# Antibody Fv design against a BIG2 domain-containing protein

Target, a BIG2 domain-containing protein from the Terrabacteria group: MVTENDRAITVRTGQKLEVVLHAKPGMTSWSNVRSSDTSLLQPIVNPAATAVRGVTLAAFQALAPGQVTITATAGAACSPGQACPMYAILYSVSVTII

Starting Fv, numbered sequentially along each chain: VH: QVQLQESGPGLVKPSETLSLTCTVSGFSYSSPFDHWVRQAPGKGLEWLGVIYSDGEAYYNTPFTSRLTISVDTSKNQFSLKLSSVTAADTAVYYCARGPGWSPLHWGQGTLVTVSS VL: EIVLTQSPDFQSVTPKEKVTITCRASQSAEGSIHWYQQKPDQSPKLLIKHANQLESGIPSRFSGSGSGTDFTLTINSLEAEDAATYYCQQSLRLPLTFGQGTKLEIK

Computed backbone of the complex, before any changes:
Amino acid sequence: MVTENDRAITVRTGQKLEVVLHAKPGMTSWSNVRSSDTSLLQPIVNPAATAVRGVTLAAFQALAPGQVTITATAGAACSPGQACPMYAILYSVSVTII
Amino acid sequence: QVQLQESGPGLVKPSETLSLTCTVSGFSYSSPFDHWVRQAPGKGLEWLGVIYSDGEAYYNTPFTSRLTISVDTSKNQFSLKLSSVTAADTAVYYCARGPGWSPLHWGQGTLVTVSS
Amino acid sequence: EIVLTQSPDFQSVTPKEKVTITCRASQSAEGSIHWYQQKPDQSPKLLIKHANQLESGIPSRFSGSGSGTDFTLTINSLEAEDAATYYCQQSLRLPLTFGQGTKLEIK
Repeated sequence: MVTENDRAITVRTGQKLEVVLHAKPGMTSWSNVRSSDTSLLQPIVNPAATAVRGVTLAAFQALAPGQVTITATAGAACSPGQACPMYAILYSVSVTII
Repeated sequence: QVQLQESGPGLVKPSETLSLTCTVSGFSYSSPFDHWVRQAPGKGLEWLGVIYSDGEAYYNTPFTSRLTISVDTSKNQFSLKLSSVTAADTAVYYCARGPGWSPLHWGQGTLVTVSS
Repeated sequence: EIVLTQSPDFQSVTPKEKVTITCRASQSAEGSIHWYQQKPDQSPKLLIKHANQLESGIPSRFSGSGSGTDFTLTINSLEAEDAATYYCQQSLRLPLTFGQGTKLEIK
């Protein structure tokens, strides 16, 4: 399992990796949880279908040894009627599959 | 192994559009992030923007009105168009690819001069 | 926008010495700082990702540390081929930003 505080993880081929991302104060929930190489680390759950407020869930299957990155983004939460700055915060974790 | 090559005109007239293509060869990620970064002569690196394989792009703030980045995954190419150029846009333009937000593989760079 | 300020701008160094370059962020970058080396007339090369993770193929004399606002790149026992300009880059917030660079020259 990885959270927004992780920057590196090692998993074994055949293992499932769970991603649990908690929204930061003043920001939207994390979205666009992606694997850089789905032939190595394949998504197995749709996080949008079961989202709890402020928590984004995703899961991946490790298919083969290699290096992969998981990324996600979150935006600013804005008051209605205000001009909203186009800020995004970024998540990234390096995944080593052995 | 992975190689990136910038291509396009080295000279562009003021007010016209700078257009570059990056061609990627060798093994690559199935879902990379593709970046454009430039460097004015004698200056530091300036990030221009990034595009994901589904076409979602993010641009540096000064460029949001005149920069377009696009991707053609079937050709393993991505491109840059920068409209309304001035002499301040003279720079070496690098394409780069990475698995995320830190560019890993870089092209050799191509100098683009904006001059009448 | 997170502004990255490097120190020093320039340093003349002797081979075999330990060299430290700093990068200060205008607001927390957490652990999302990356370091690049650029030799004259070459493209940048990634050395360190996520503050302290050495990229594959990079010599072990390079290391990184820090979190939050203060980060360092260290070269243990400098070699002549390490003469280059070094940049830090943050990836916590869009837009992505680079520091202004630190140029190392050999005495």

All structures and binding effects, however plausible, were computed rather than measured.

## Round 1: VH F33L + VH W101T + VL Q53Y

VH Phe33 rested on target Thr71, while VH Trp101 covered target Thr71, Thr73 and Leu90 and hydrogen-bonded to the Tyr91 backbone. VL Gln53 bonded to the backbone of target Arg7. Checked in silico, the replacements looked like a large downgrade from the starting template. No reliable complex emerged, possibly because aromatic packing on the target's strands was lost.

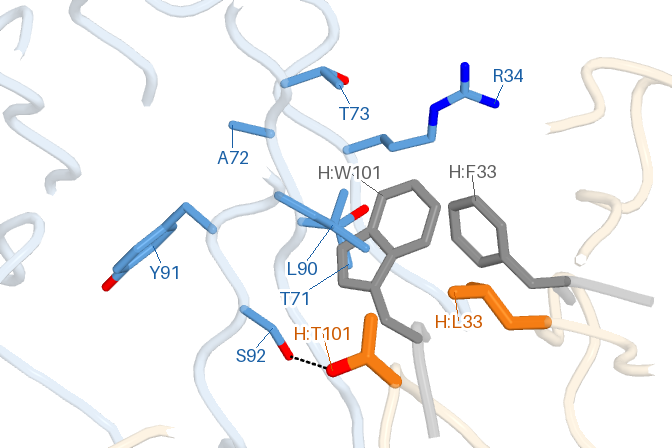
VH W101T + VH F33L near target Thr71, Thr73 and Leu90, with old side chains gray, new ones orange and target residues blue. In every panel, a dashed line is a polar contact in that particular model; the description keeps to bonds found in a majority of the models.

## Round 2: VH S30R + VL S91Y + VL L92I

VH Ser30 hydrogen-bonded to the backbones of target Ser36 and Thr38. VL Ser91 grazed target Leu90, whose backbone paired with that of VL Leu92. After the replacements, the binder was predicted to hold the target more loosely than the template did. VL Ile92 kept the pairing, VH Arg30 lay against target Asp37, and VL Tyr91 met target Ser92. The tyrosine may have crowded its neighbors, since VL His50 shifted from target Ser92 to Ser94 and VL Gln53 released target Arg7.

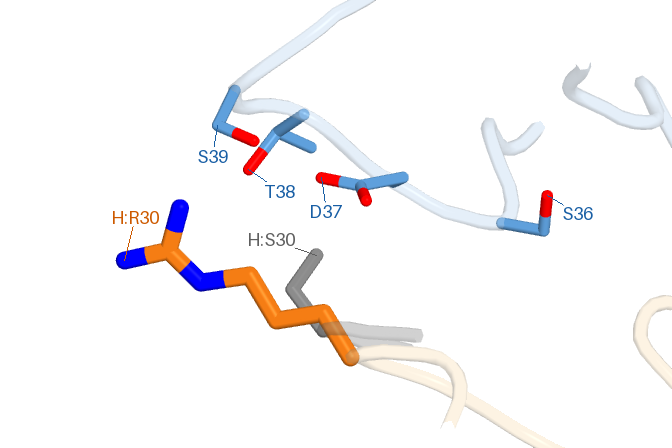
VH S30R beside target Ser36, Asp37 and Thr38.

## Round 3: VH S31Q + VH W101H + VL G31E

VH Ser31 paired backbones with target Ser36, VH Trp101 covered target Thr71, Thr73 and Leu90, and VL Gly31 brushed target Arg7. Placed in the template, the replacements shifted predicted binding very unfavorably. The binder could not be positioned with confidence. Histidine may have been too polar for the patch around target Leu90, although its effect was not isolated.

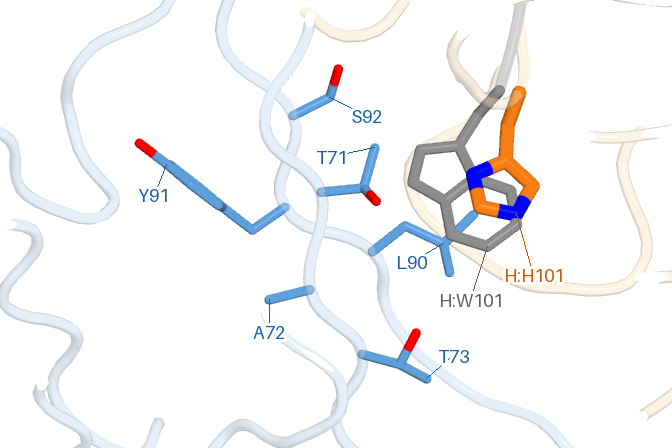
VH W101H near target Thr71, Thr73 and Leu90.

## Round 4: VL L94E + VL L96K

VL Leu94 paired backbones with target Ala88 and packed against Ala88 and Leu90, while VL Leu96 lightly touched target Leu90. Relative to the template, the replacements made the modelled interaction much weaker. No dependable binding mode remained, plausibly because charged groups are costly to strip of water against a nonpolar surface.

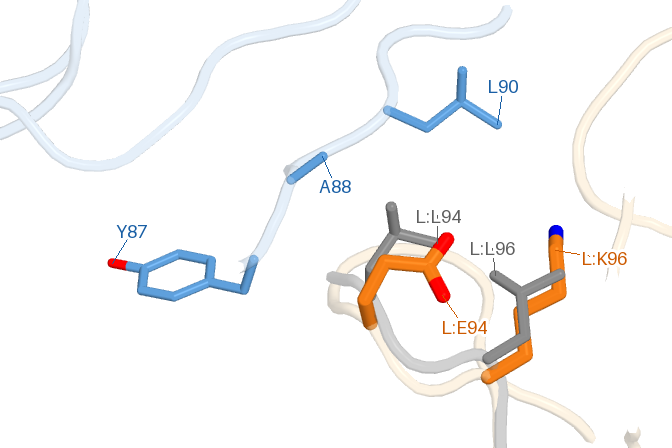
VL L94E + VL L96K near target Tyr87, Ala88 and Leu90.

## Round 5: VH S30T + VH S31N + VH W101F

Both VH serines bonded to the target loop at Ser36, and VH Trp101 spanned target Thr71, Thr73 and Leu90. Versus the template, this variant was predicted to be the stronger binder, and it became the new template.

VH Thr30 added packing against target Asp37 and a hydrogen bond to Thr38, while VH Asn31 preserved the serine's contacts. VH Phe101 retained target Thr71 and Leu90 but gave up Thr73 and the Tyr91 backbone bond. A phenyl ring apparently sufficed, and the fuller grip on the loop may have supplied the gain.

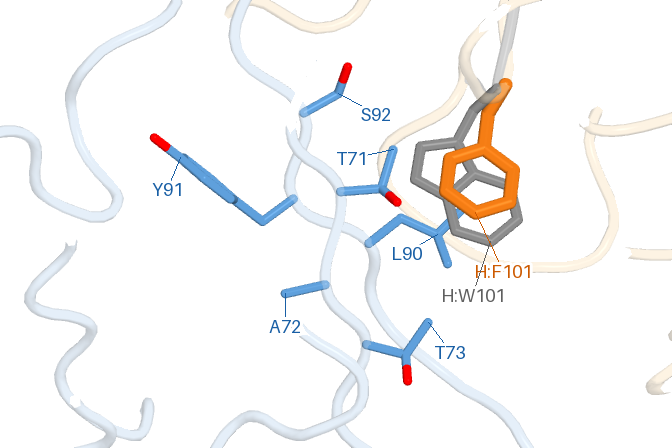
VH W101F near target Thr71, Leu90 and Tyr91.

## Round 6: VL E30Y + VL K49G

VL Glu30 formed salt bridges with target Arg7 and Lys24, and framework residue VL Lys49 skimmed target Gln67 and Ser94. In silico, the pair looked like a downgrade. VL Tyr30 only grazed target Lys24, and VL Gly49 made no lasting contact. Losing the salt bridges probably outweighed new packing between VL Arg93 and target Tyr87.

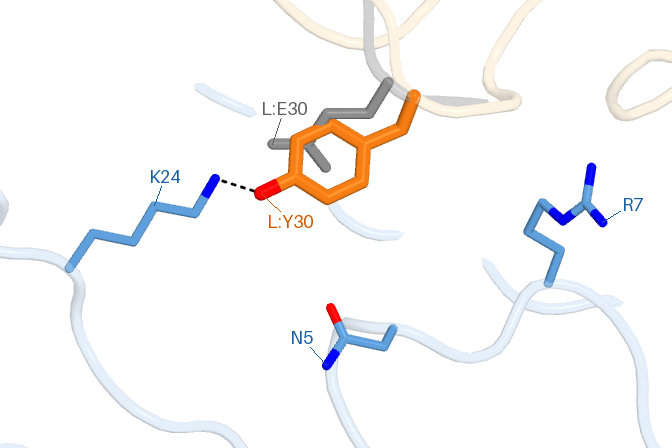
VL E30Y near target Arg7 and Lys24.

## Round 7: VH P99Y + VL S91G

VH Pro99 sat against target Thr69, and VL Ser91 just reached target Leu90. After the replacements, the modelled binder held on far more loosely than the template. VH Tyr99 packed against target Ser36 instead, while VL Gly91 remained marginal. Removing a proline and adding a glycine may have loosened CDR-H3 and CDR-L3, but the contacts alone did not explain so large a loss.

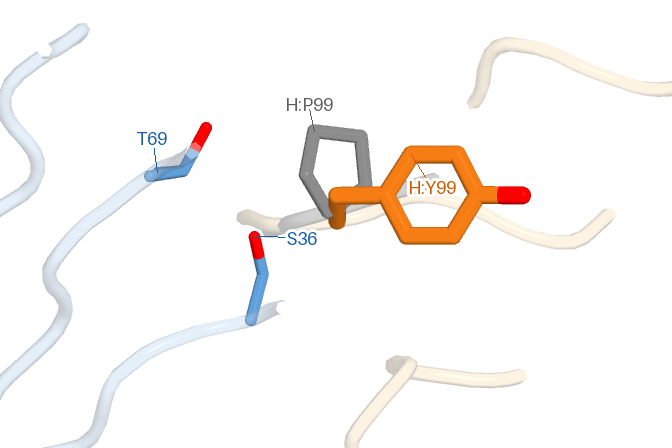
VH P99Y with target Ser36 and Thr69.

## Round 8: VH Y52F + VL Q53L

VH Tyr52 leaned on target Arg34, and VL Gln53 bonded to the backbone of target Arg7. Placed in the template, the replacements left predicted binding about where it was and were not kept. VH Phe52 maintained the packing without a hydroxyl. VL Leu53 exchanged the hydrogen bond for nonpolar contact with target Ala8, apparently an even trade.

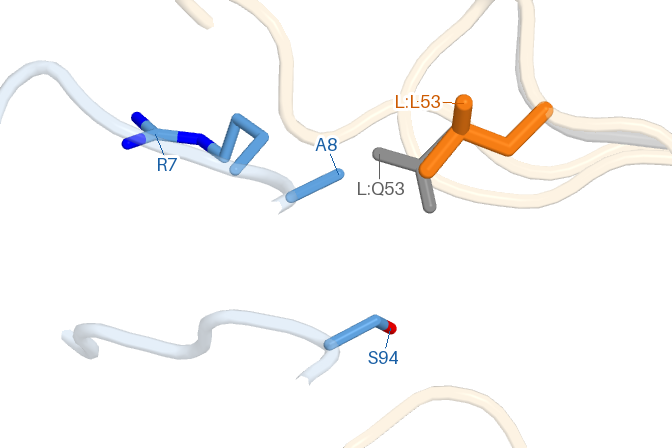
VL Q53L near target Arg7, Ala8 and Ser94.

## Round 9: VH E56R + VL S32D

VH Glu56 formed a salt bridge with target Arg34, whereas VL Ser32 scarcely reached target Arg7. Relative to the template, the replacements made the computed interaction stronger, and both were carried forward.

VL Asp32 packed against target Arg7 and formed a salt bridge with it. VH Arg56 lost the glutamate's bridge and only brushed target Asn32. Meanwhile, VH Asn31 engaged target Arg34, which VH Tyr52 left to hydrogen-bond with target Thr73. The added acid beside Arg7 was the likelier source of the gain, though neither replacement was tested alone.

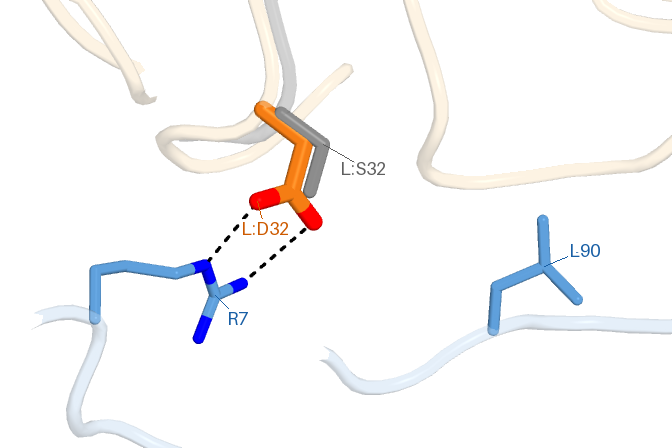
VL S32D near target Arg7 and Leu90.

## Round 10: VL G31L + VL R93I

VL Gly31 made glancing contact with target Arg7, and VL Arg93 lay on target Ile89. Versus the template, this variant was expected to be the stronger binder, and it took over as template.

VL Leu31 packed against target Arg7, and VL Ile93 against target Tyr87 and Ile89. VH Tyr58 reached target Ala88, and VH Thr30 traded a bond to the target Ser36 backbone for further contact with Asp37 and Thr38. Broader nonpolar packing probably explained the pair's benefit.

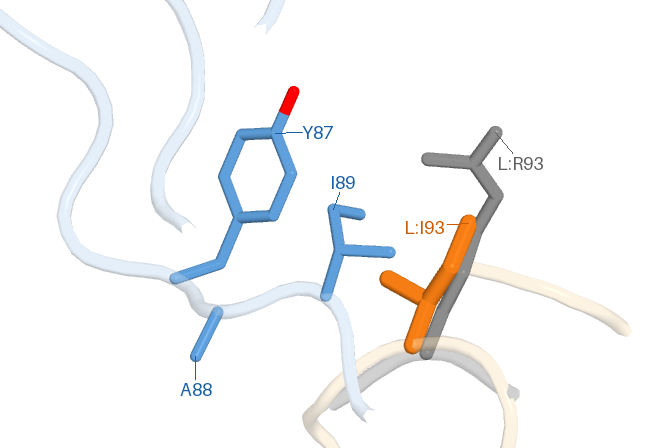
VL R93I beside target Tyr87 and Ile89.

## Round 11: VH F33I + VL S91Y

VH Phe33 rested on target Thr71, and VL Ser91 bordered target Leu90. Checked in silico, the combination looked like a large downgrade. VH Ile33 only grazed target Arg34 and Thr71, and VL Tyr91 again met target Ser92. CDR-H2 gained contacts, but VH Tyr29 and Thr30 lost some with the target's Ser36–Thr38 loop. Both the missing VH ring and the added VL bulk may have contributed.

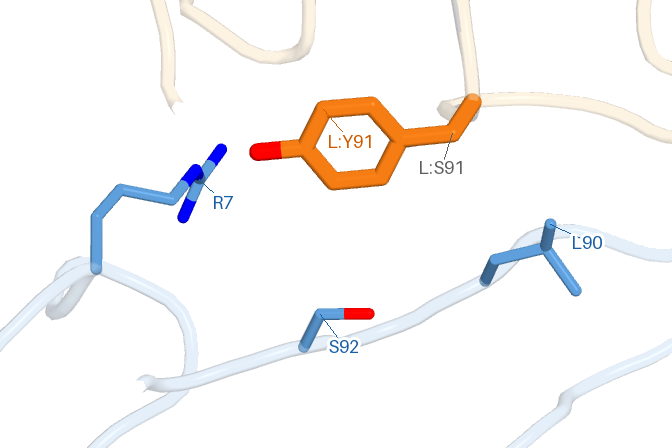
VL S91Y near target Arg7, Leu90 and Ser92.

## Round 12: VH Y52F + VL L92R

VH Tyr52 hydrogen-bonded to target Thr73, and VL Leu92 paired backbones with target Leu90. After the replacements, the binder was predicted to hold on about as tightly as the template, which was retained. VH Phe52 packed against target Thr73. VL Arg92 approached the like charges of target Arg7 and Lys24, as VH Arg56 did with target Arg34. The backbone pairing survived, perhaps explaining the tolerance.

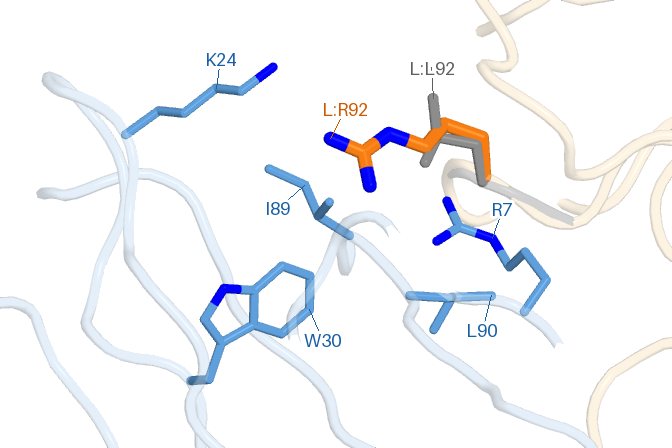
VL L92R near target Arg7, Lys24 and Leu90.

## Round 13: VL Q53L + VL L92R

VL Gln53 bonded to target Ser94 and the Arg7 backbone, and VL Leu92 to the backbone of target Leu90. Introduced into the template, the pair left computed binding essentially unchanged and was not adopted. VL Leu53 met target Ala8, and VL Arg92 kept the backbone bond while packing against target Ile89. This packing may have offset the lost hydrogen bonds and nearby positive charges.

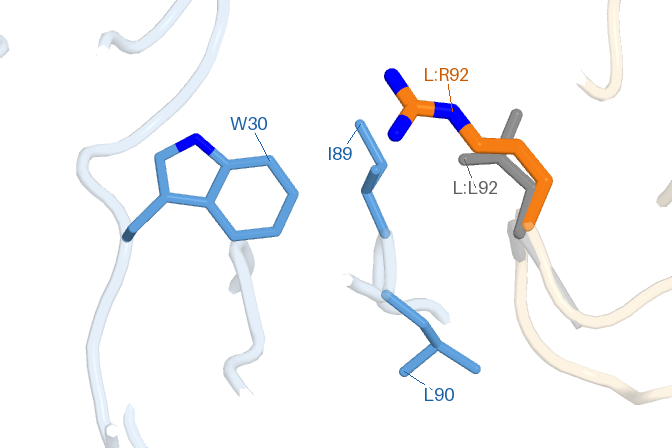
VL L92R near target Trp30, Ile89 and Leu90.

## Round 14: VH Y52W + VL Q53L

VH Tyr52 hydrogen-bonded to target Thr73, and VL Gln53 to target Arg7 and Ser94. Relative to the template, the replacements made the predicted interaction neither stronger nor weaker, so the template stood. VH Trp52 lay against target Thr73 and VL Leu53 against target Ala8, while VH Thr30 shifted its contacts toward target Ser36. VH position 52 seemed to accept aromatic rings of varied size.

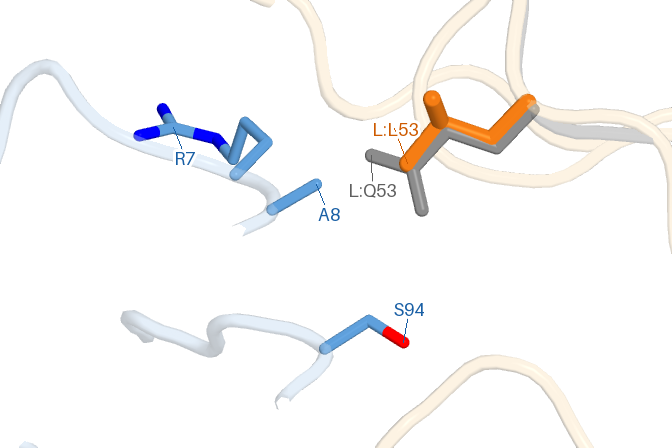
VL Q53L with target Arg7, Ala8 and Ser94.

## Round 15: VH Y58V + VH F101V

VH Tyr58 touched target Ala88, and VH Phe101 covered target Thr71 and Leu90. Versus the template, the variant was predicted to be the weaker binder. VH Val58 moved to target Tyr87, and VH Val101 contacted target Leu90 and Ser92 but lost Thr71. The valines were probably too short to reproduce the rings' packing.

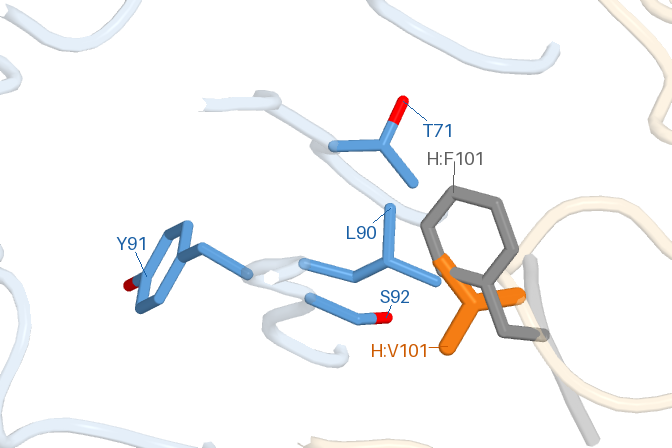
VH F101V near target Thr71, Leu90 and Ser92.

## Round 16: VH F33N + VL E30Q

VH Phe33 lay on target Thr71, and VL Glu30 bridged target Arg7 and Lys24. Assessed in silico, the replacements looked like a downgrade. VH Asn33 had no persistent contact, and VL Gln30 made only a hydrogen bond to target Arg7. Neutral amides appeared to be poor substitutes for the ring, the charge or both.

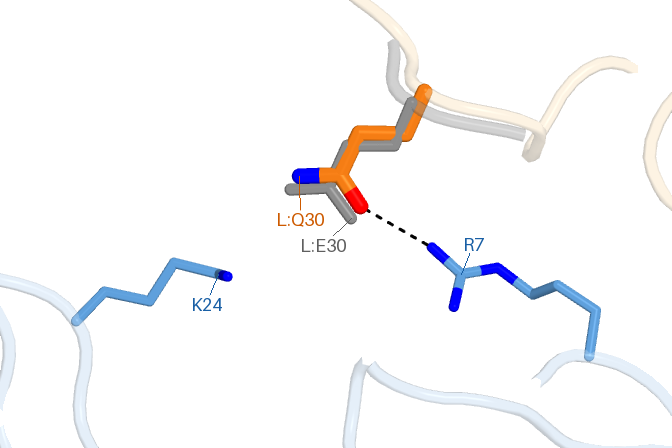
VL E30Q beside target Arg7 and Lys24.

## Round 17: VH G98S + VL Q53L

VH Gly98 had no stable target contact, while VL Gln53 bonded to target Arg7 and Ser94. Placed in the template, the replacements left modelled binding about where it was and were not kept. VH Ser98 remained unengaged, and VL Leu53 again met target Ala8. VL Lys49 picked up a hydrogen bond to target Ser94, possibly compensating for the glutamine.

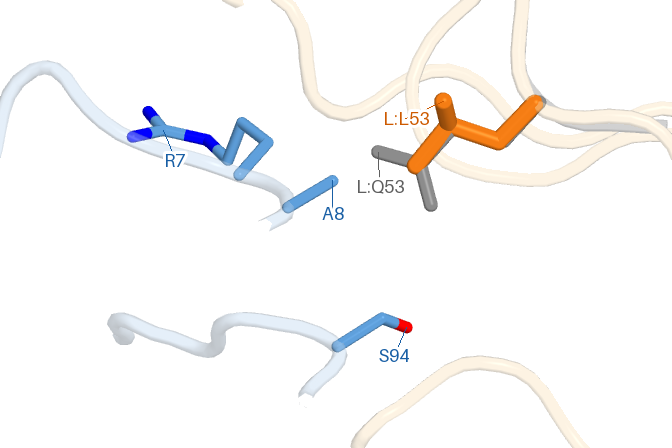
VL Q53L beside target Arg7, Ala8 and Ser94.

## Best design and the target's preferences

The best design came from round 10 and was predicted to bind far better than the start. It carried VH S30T + S31N + E56R + W101F and VL G31L + S32D + R93I.

Final Fv: VH: QVQLQESGPGLVKPSETLSLTCTVSGFSYTNPFDHWVRQAPGKGLEWLGVIYSDGRAYYNTPFTSRLTISVDTSKNQFSLKLSSVTAADTAVYYCARGPGFSPLHWGQGTLVTVSS VL: EIVLTQSPDFQSVTPKEKVTITCRASQSAELDIHWYQQKPDQSPKLLIKHANQLESGIPSRFSGSGSGTDFTLTINSLEAEDAATYYCQQSLILPLTFGQGTKLEIK

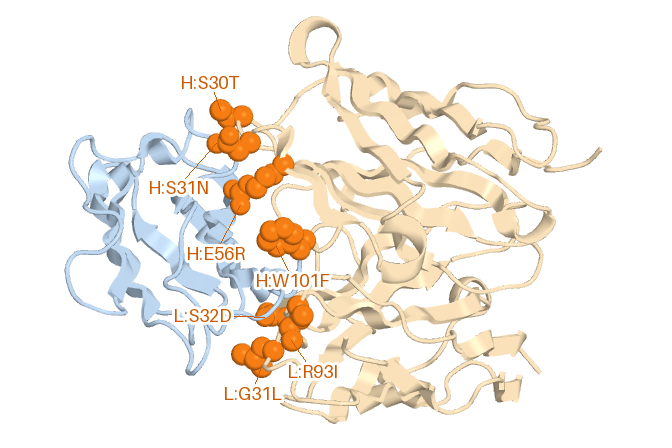
The final complex, with the target pale blue, the binder pale orange and side chains that differ from the start as orange spheres.

Because replacements were made in groups, preferences at single positions remained inferences. On the target's strands, the predictions favored phenylalanines at VH 33 and 101 over Thr71, the latter also covering Leu90, and proline at VH 99 against Thr69. They also favored aliphatic side chains at VL 93 and 94 along target Tyr87–Leu90, with backbone pairing through VL 92 and 94.

Around target Arg7 and Lys24, the preferred arrangement was acids at VL 30 and 32 flanking a leucine. The target's Arg34–Thr38 loop was best matched by compact polar residues, VH Thr30 and Asn31, alongside a salt bridge from the unvaried VH Asp54 to Arg34. VH 52 tolerated other aromatics, VL 53 leucine and VL 92 arginine.

The predictions disfavored designs that put smaller or polar residues in place of the VH 33 or 101 rings, removed VH Pro99, neutralized VL Glu30, replaced VL Ser91 with tyrosine or glycine, or placed charges at VL 94 and 96 beside target Leu90.